Biochemist: This site on a Coenzyme Q-binding protein COQ10 START domain-containing protein from Actinomycetes has greasy side chains beside charged ones. How does a minibinder cover the first kind without stranding the second away from water?

The target is: MPTVTVESLVPAAMGADADTVFSAICDVERFADQTDEVRSVTVTARQDGTQDSEWAVTFRNGILCWSERERIDHSARTITFRQLDGDFERFDGEWAVVEFGPDTIVTFTAHFDLGMPSLAAIIDPIAEEALRASIQAILRGLLGEELVFLDTASYPVASDAETPS

The starting binder, of 85 residues, is: PSKEQIKAIKAAMAILLPLFAAEFKSSVDSNDFSQEQKERLVERYQRYFNLVLRHLIKNVNTEESEQAFKEALKKFKKRLKKIIN

The two are predicted to dock like this:
């Protein structure tokens, strides 16, 4: 079963600590305002520590839709989720936010199954690339363009990017 | 240019549609789905096909190319609906 992991560093210079970063990730209904990758999110139910939500996300000009249940653990700074119904056969994963010295590391891990075993060699790599790109775009929209993805070969030193707008 | 994109869309249809249709038929034949469940599966497969097709044919920026995508998706759905009817 394919797995996607996106690991990123939020430098302290961006002005957000681990709690601030985690709060931004928890505020899922604002994702559509913060990134073009998310067409809509609607929280449909809430209970102690869990919530159900409906998602429509743009993947390379296509749209995938699903509903999911999320469990938010503020002490661990994690959000675990699983699909209840939708365009995946299976979709579950975790957001994790940890302190790394003065900086913050955000890790997204997901397992997905499109339910097309005879086409897995064709479609799974495409879906993985699309999901990775969408998660990276969401994170840049939520946290800022100075975010650094840790799966690159080097950490850029001269990151005086143009003024964010 | 849009003419090359339209040719690429048609080529992808010729290769991918039979593969998706065979997988769809296998899923329908192997499960005891209601007609409503089969109809929803058609919609889900159409979205998967759209994801693959748009990944393969990048930088769609003309009305003609976008119309060709829509026609391809319509033909895809029609083909799968024949399998469940």

Structural biologist: Every structure and effect on binding here is a model's prediction, with nothing measured. Initially, binder helix 1 lies against the target's Met116 to Leu119 loop. Helix 2 runs from the target's acidic Asp87 and Glu89 to a helical patch around Ile123 and Ile126.

Biochemist: What does Arg54Asp do in helix 2?

Structural biologist: The predicted effect is neutral, so Arg54 stays. The arginine only grazes target Arg60 and Asn61, whereas aspartate forms a salt bridge with Arg60. Contacts also appear elsewhere, including binder Lys58 with target Glu129, yet bring no net gain.

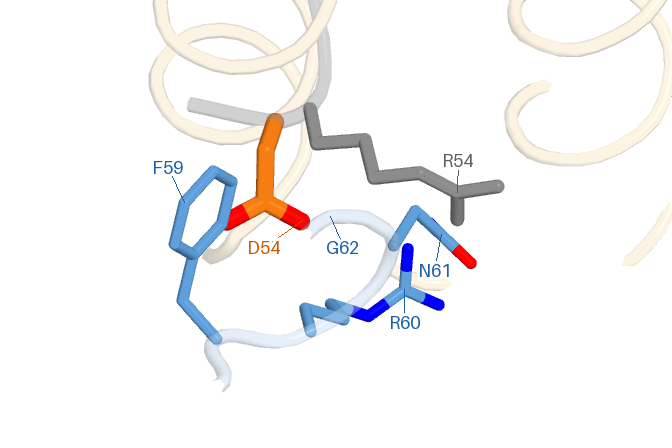
Arg54Asp near target Arg60 and Asn61, with the old side chain gray, the new one orange and target residues blue. These views use one predicted model apiece and draw its polar contacts as dashes; some don't hold up in repeat predictions, and the text doesn't count them.

Biochemist: And Glu23Leu with His55Leu?

Structural biologist: That mutant scores below the start. Glu23, in helix 1, rests on target Met116 and hydrogen-bonds to Ser118, while His55, in helix 2, touches target Ile126. The model cannot place the mutant reliably. Leucine's inability to make that hydrogen bond may matter, but either mutation could be responsible.

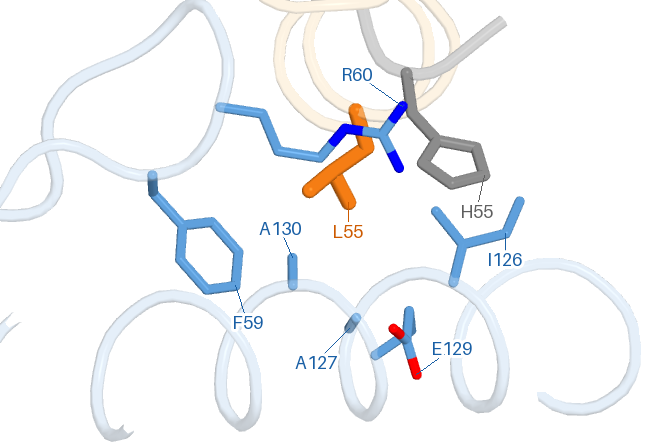
His55Leu near target Phe59, Ile126 and Glu129.

Biochemist: What about Tyr48Asp with Val52Arg?

Structural biologist: The predicted effect is strongly negative, and no dependable pose emerges. In helix 2, Tyr48 lies against target Leu114, Met116 and Ile123 and hydrogen-bonds to the Asp87 backbone. Val52 meets target Ile123 and Ile126. Burying charges among those hydrocarbons is probably costly.

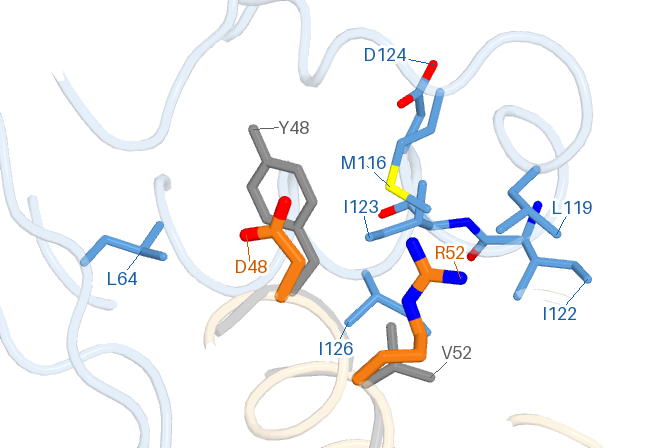
Tyr48Asp and Val52Arg, overlaid on the earlier pose, near target Met116, Ile123 and Ile126.

Biochemist: How do Phe20Tyr and Glu23Asp fare in helix 1?

Structural biologist: Together they score far below the start, with an uncertain placement. Phe20 normally nestles against target Met116 and Leu119. An added hydroxyl may suit that spot poorly, or the shorter aspartate may fall short of target Ser118.

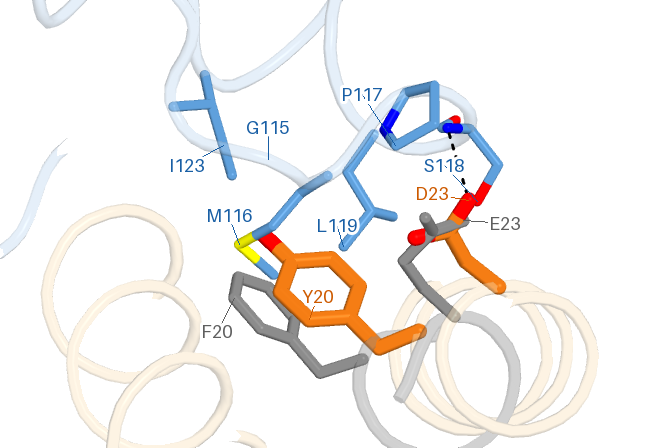
Phe20Tyr and Glu23Asp beside target Met116, Ser118 and Leu119.

Biochemist: And His55Ile alone?

Structural biologist: It underperforms the start in silico, and its position on the target is unresolved. Histidine's partner, target Ile126, is greasy, but neither mutant with an aliphatic residue here helps. Perhaps the flat, polar ring fits better.

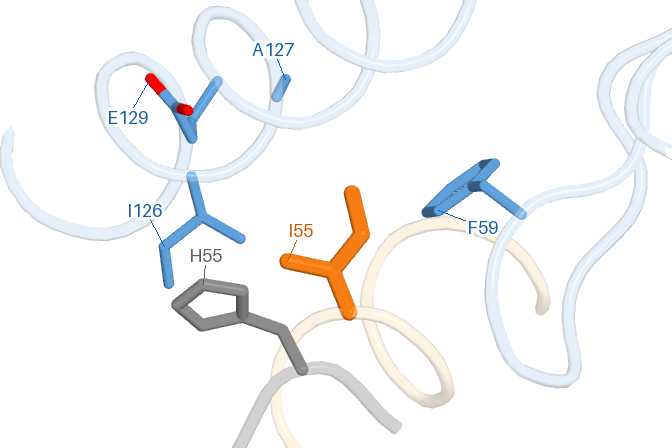
His55Ile beside target Ile126, Ala127 and Glu129.

Biochemist: What happens with Glu23Met and Tyr48Gln?

Structural biologist: By the model, this mutant is less likely to bind than the start, and its contacts cannot be read reliably. Methionine is a poor substitute for glutamate's hydrogen bond to target Ser118, and glutamine lacks the ring that covers target Leu114, Met116 and Ile123. Either loss could contribute.

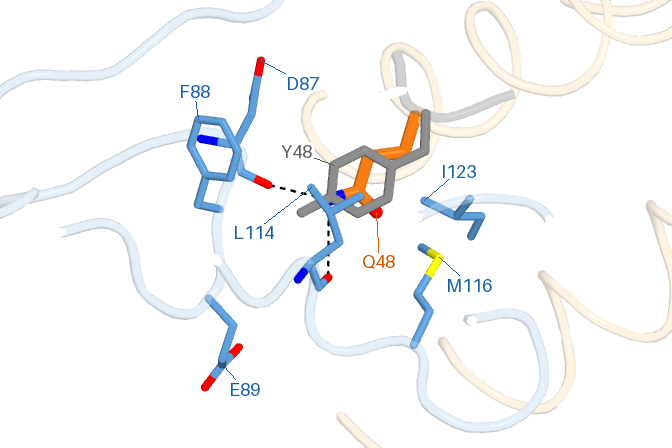
Tyr48Gln among target Asp87, Leu114, Met116 and Ile123.

Biochemist: And Phe20Glu with Leu51Asp?

Structural biologist: The predicted effect is negative, without a settled pose. Leu51, in helix 2, sits against target Phe59, Ile126, Ala127 and Ala130, while Phe20 covers the loop's Met116 and Leu119. Carboxylates would presumably shed water there with little compensation.

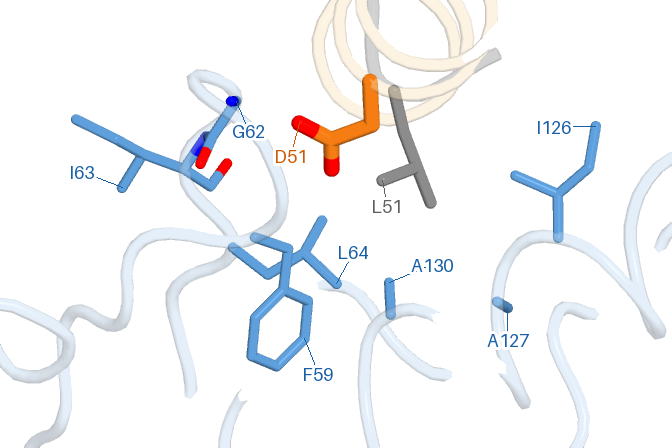
Leu51Asp, overlaid on the earlier pose, near target Phe59, Ile126 and Ala130.

Biochemist: What of Glu23Ser with Arg44Pro?

Structural biologist: It falls far below the start in silico, and the model finds no convincing arrangement. Arg44 leans on target Asp87 and forms a salt bridge with Glu89. Proline removes that charge and may distort helix 2, while serine may be too short to replace Glu23 at the target loop.

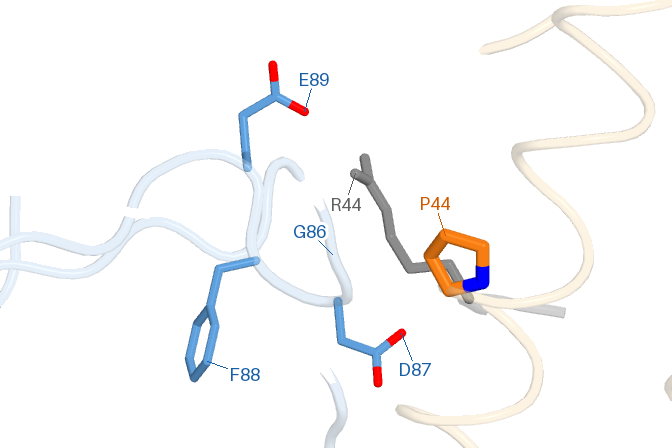
Arg44Pro, overlaid on the earlier pose, near target Asp87 and Glu89.

Biochemist: How does Ser27Lys fare in helix 1?

Structural biologist: It outperforms the start in silico and becomes the best design so far. Serine has no steady partner, whereas lysine reaches target Glu89 and forms a salt bridge. The longer polar side chain may help, though this comparison cannot separate reach from charge.

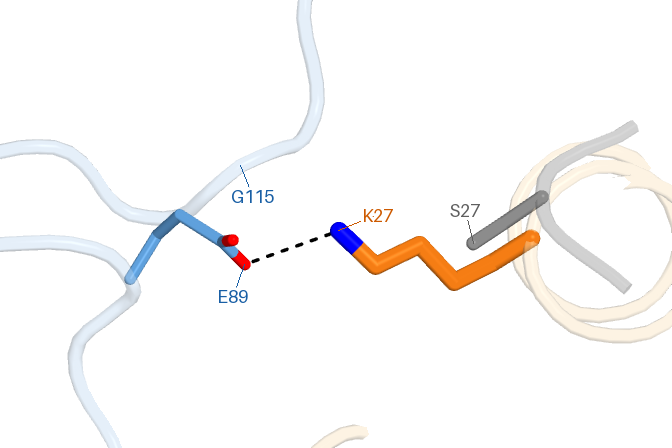
Ser27Lys near target Glu89 and Gly115.

Biochemist: With Lys27 in place, what does Val52Arg do alone?

Structural biologist: The mutant is far less likely to bind, by the model, and has no trustworthy pose. Compact valine fits against target Ile123 and Ile126, where a long, charged side chain probably cannot. This mutation is damaging even with Tyr48 intact.

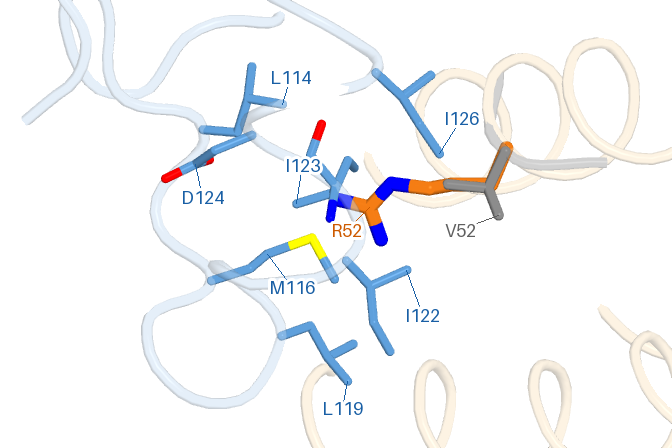
Val52Arg, overlaid on the earlier pose, near target Ile122, Ile123 and Ile126.

Biochemist: And Lys27Gln?

Structural biologist: It scores about level with the best design so far, which keeps Lys27. Glutamine gives up the bridge to target Glu89 and merely brushes Gly115. The bridge therefore seems dispensable, and the contacts don't fully explain lysine's advantage over serine.

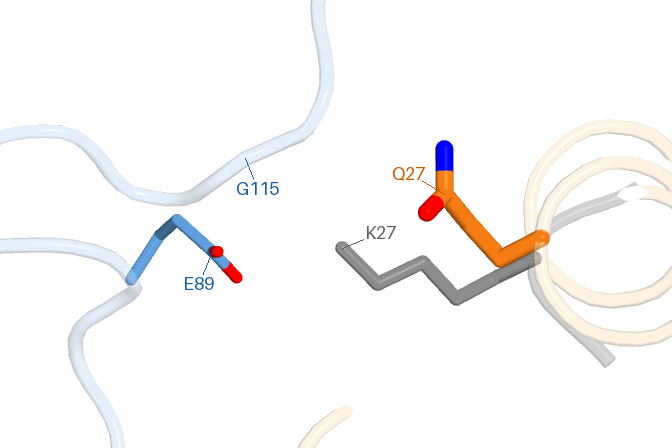
Lys27Gln near target Glu89 and Gly115.

Biochemist: What about Glu23His with Leu51Ile?

Structural biologist: The pair heavily underperforms in silico, leaving the placement in doubt. In the best design so far, Glu23 touches target Met116 and Leu119 and hydrogen-bonds to Ser118, while Leu51 meets target Ala127. Histidine changes the hydrogen-bonding geometry, and isoleucine branches closer to the backbone. Either could spoil the fit.

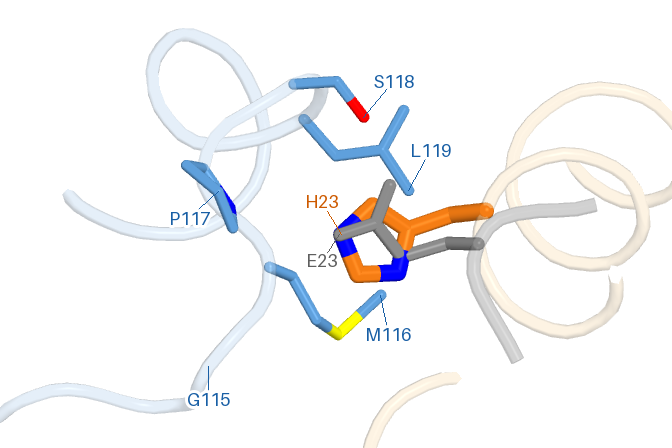
Glu23His beside target Met116, Ser118 and Leu119.

Biochemist: And Arg47Lys in helix 2?

Structural biologist: The predicted effect is strongly positive, so it joins Lys27 in the best design so far. Both side chains form a salt bridge with target Asp87, but lysine also contacts Leu64 and hydrogen-bonds to the Ile63 backbone. Elsewhere, binder Arg40 pairs with target Asp85 and binder Leu51 gains target Arg60 and Ile126, although Tyr48 loses its packing against Asp87. The slimmer cation may let the helix seat better.

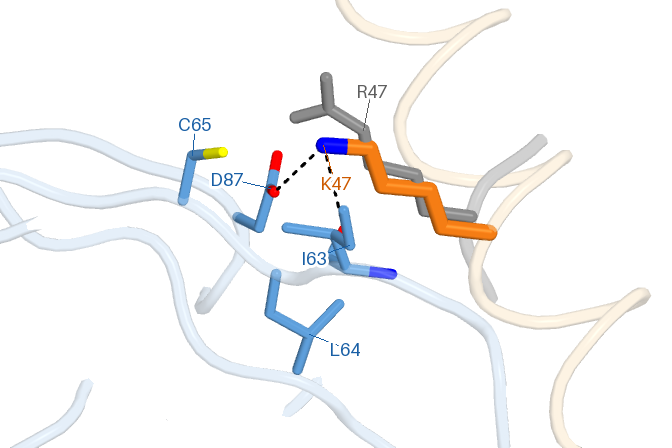
Arg47Lys near target Ile63, Leu64 and Asp87.

Biochemist: What does Arg44His do on that background?

Structural biologist: It scores far below the best design so far. Histidine loses the salt bridge to target Glu89 and only skims Gly86 and Asp87. Other contacts go too: binder Phe20 with target Met116, Lys47 with target Leu64, and Tyr48 with the target's Leu114 backbone. Arginine's reach and charge may steady the wider interface.

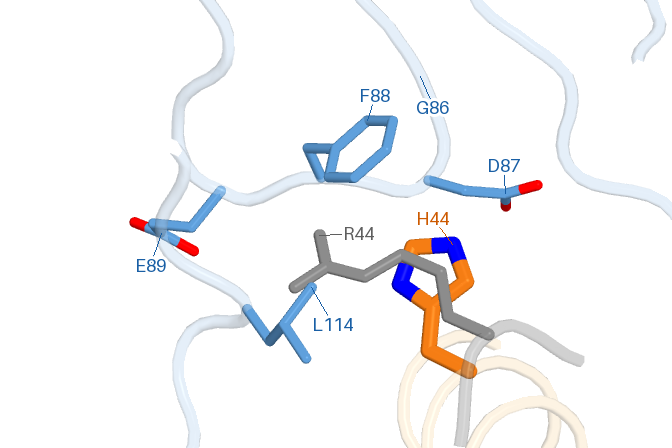
Arg44His near target Gly86, Asp87 and Glu89.

Biochemist: And Glu23Tyr?

Structural biologist: Its predicted effect is sharply negative. Tyrosine spreads over target Gly115, Met116, Pro117 and Leu119 but lacks the hydrogen bond to Ser118. Binder Arg44 gains a bond to the target's Gly86 backbone, while Arg40 loses target Asp85 and Tyr48 loses target Ile123. Broader packing apparently cannot replace glutamate's polar fit.

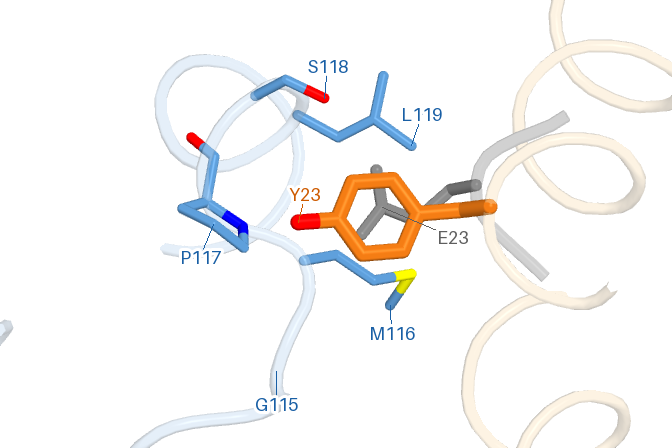
Glu23Tyr beside target Met116, Pro117, Ser118 and Leu119.

Biochemist: How about Arg54His with Phe69Lys?

Structural biologist: This mutant outperforms the best design so far in silico, and both mutations are kept. Arg54 touches target Asn61, whereas histidine lies against Arg60 too. In helix 3, Phe69 has no lasting target contact, and lysine just grazes Asn61. Binder Lys47 adds packing with target Ile63, and Leu51 with target Phe59. Less positive charge beside Arg60 might help, but aspartate at 54 makes no difference in the starting design, and neither mutation can be credited alone.

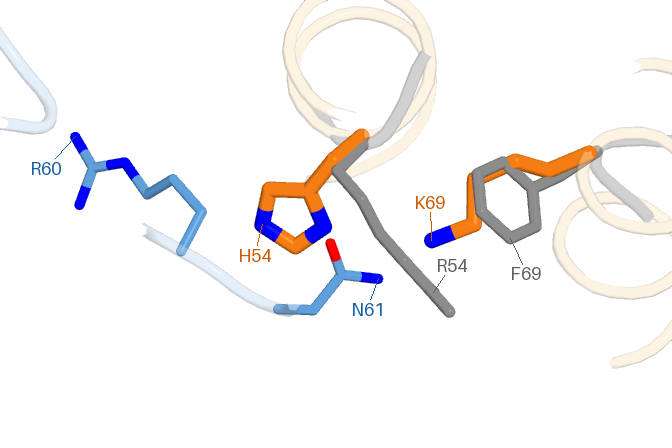
Arg54His and Phe69Lys near target Arg60 and Asn61.

Biochemist: Which design is best overall?

Structural biologist: The one carrying Ser27Lys, Arg47Lys, Arg54His and Phe69Lys. It scores far above the start, with a confidently predicted interface.

Its sequence is: PSKEQIKAIKAAMAILLPLFAAEFKSKVDSNDFSQEQKERLVERYQKYFNLVLHHLIKNVNTEESEQAKKEALKKFKKRLKKIIN

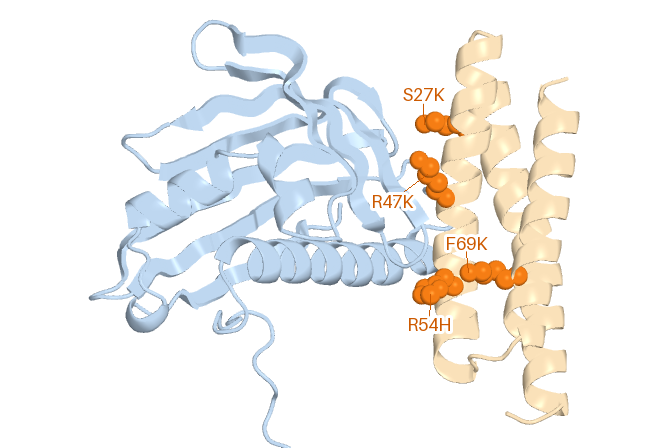
The whole final complex, with the target pale blue, the binder pale orange and side chains that differ from the start as orange spheres.

Biochemist: So what does this target want from a binder?

Structural biologist: The predictions favor a hydrophobic centre, with binder Leu19, Phe20 and Tyr45 on the target loop, and Tyr48, Leu51 and Val52 reaching the patch around target Ile123 and Ile126. They disfavor charge in this centre, most clearly at 52, since the evidence at 20, 48 and 51 comes from paired mutations.

Around it they favor particular polar side chains: glutamate at 23 for target Ser118, arginine at 44 for Glu89, lysine at 47 for Asp87 and the Ile63 backbone, and histidine at 55 against Ile126. Binder position 27 accepts lysine or glutamine, and His54 and Lys69 are supported as a pair. By the model, avoid shortening Arg44 or trading Glu23 or His55 for something greasier, even when the replacement touches more of the target.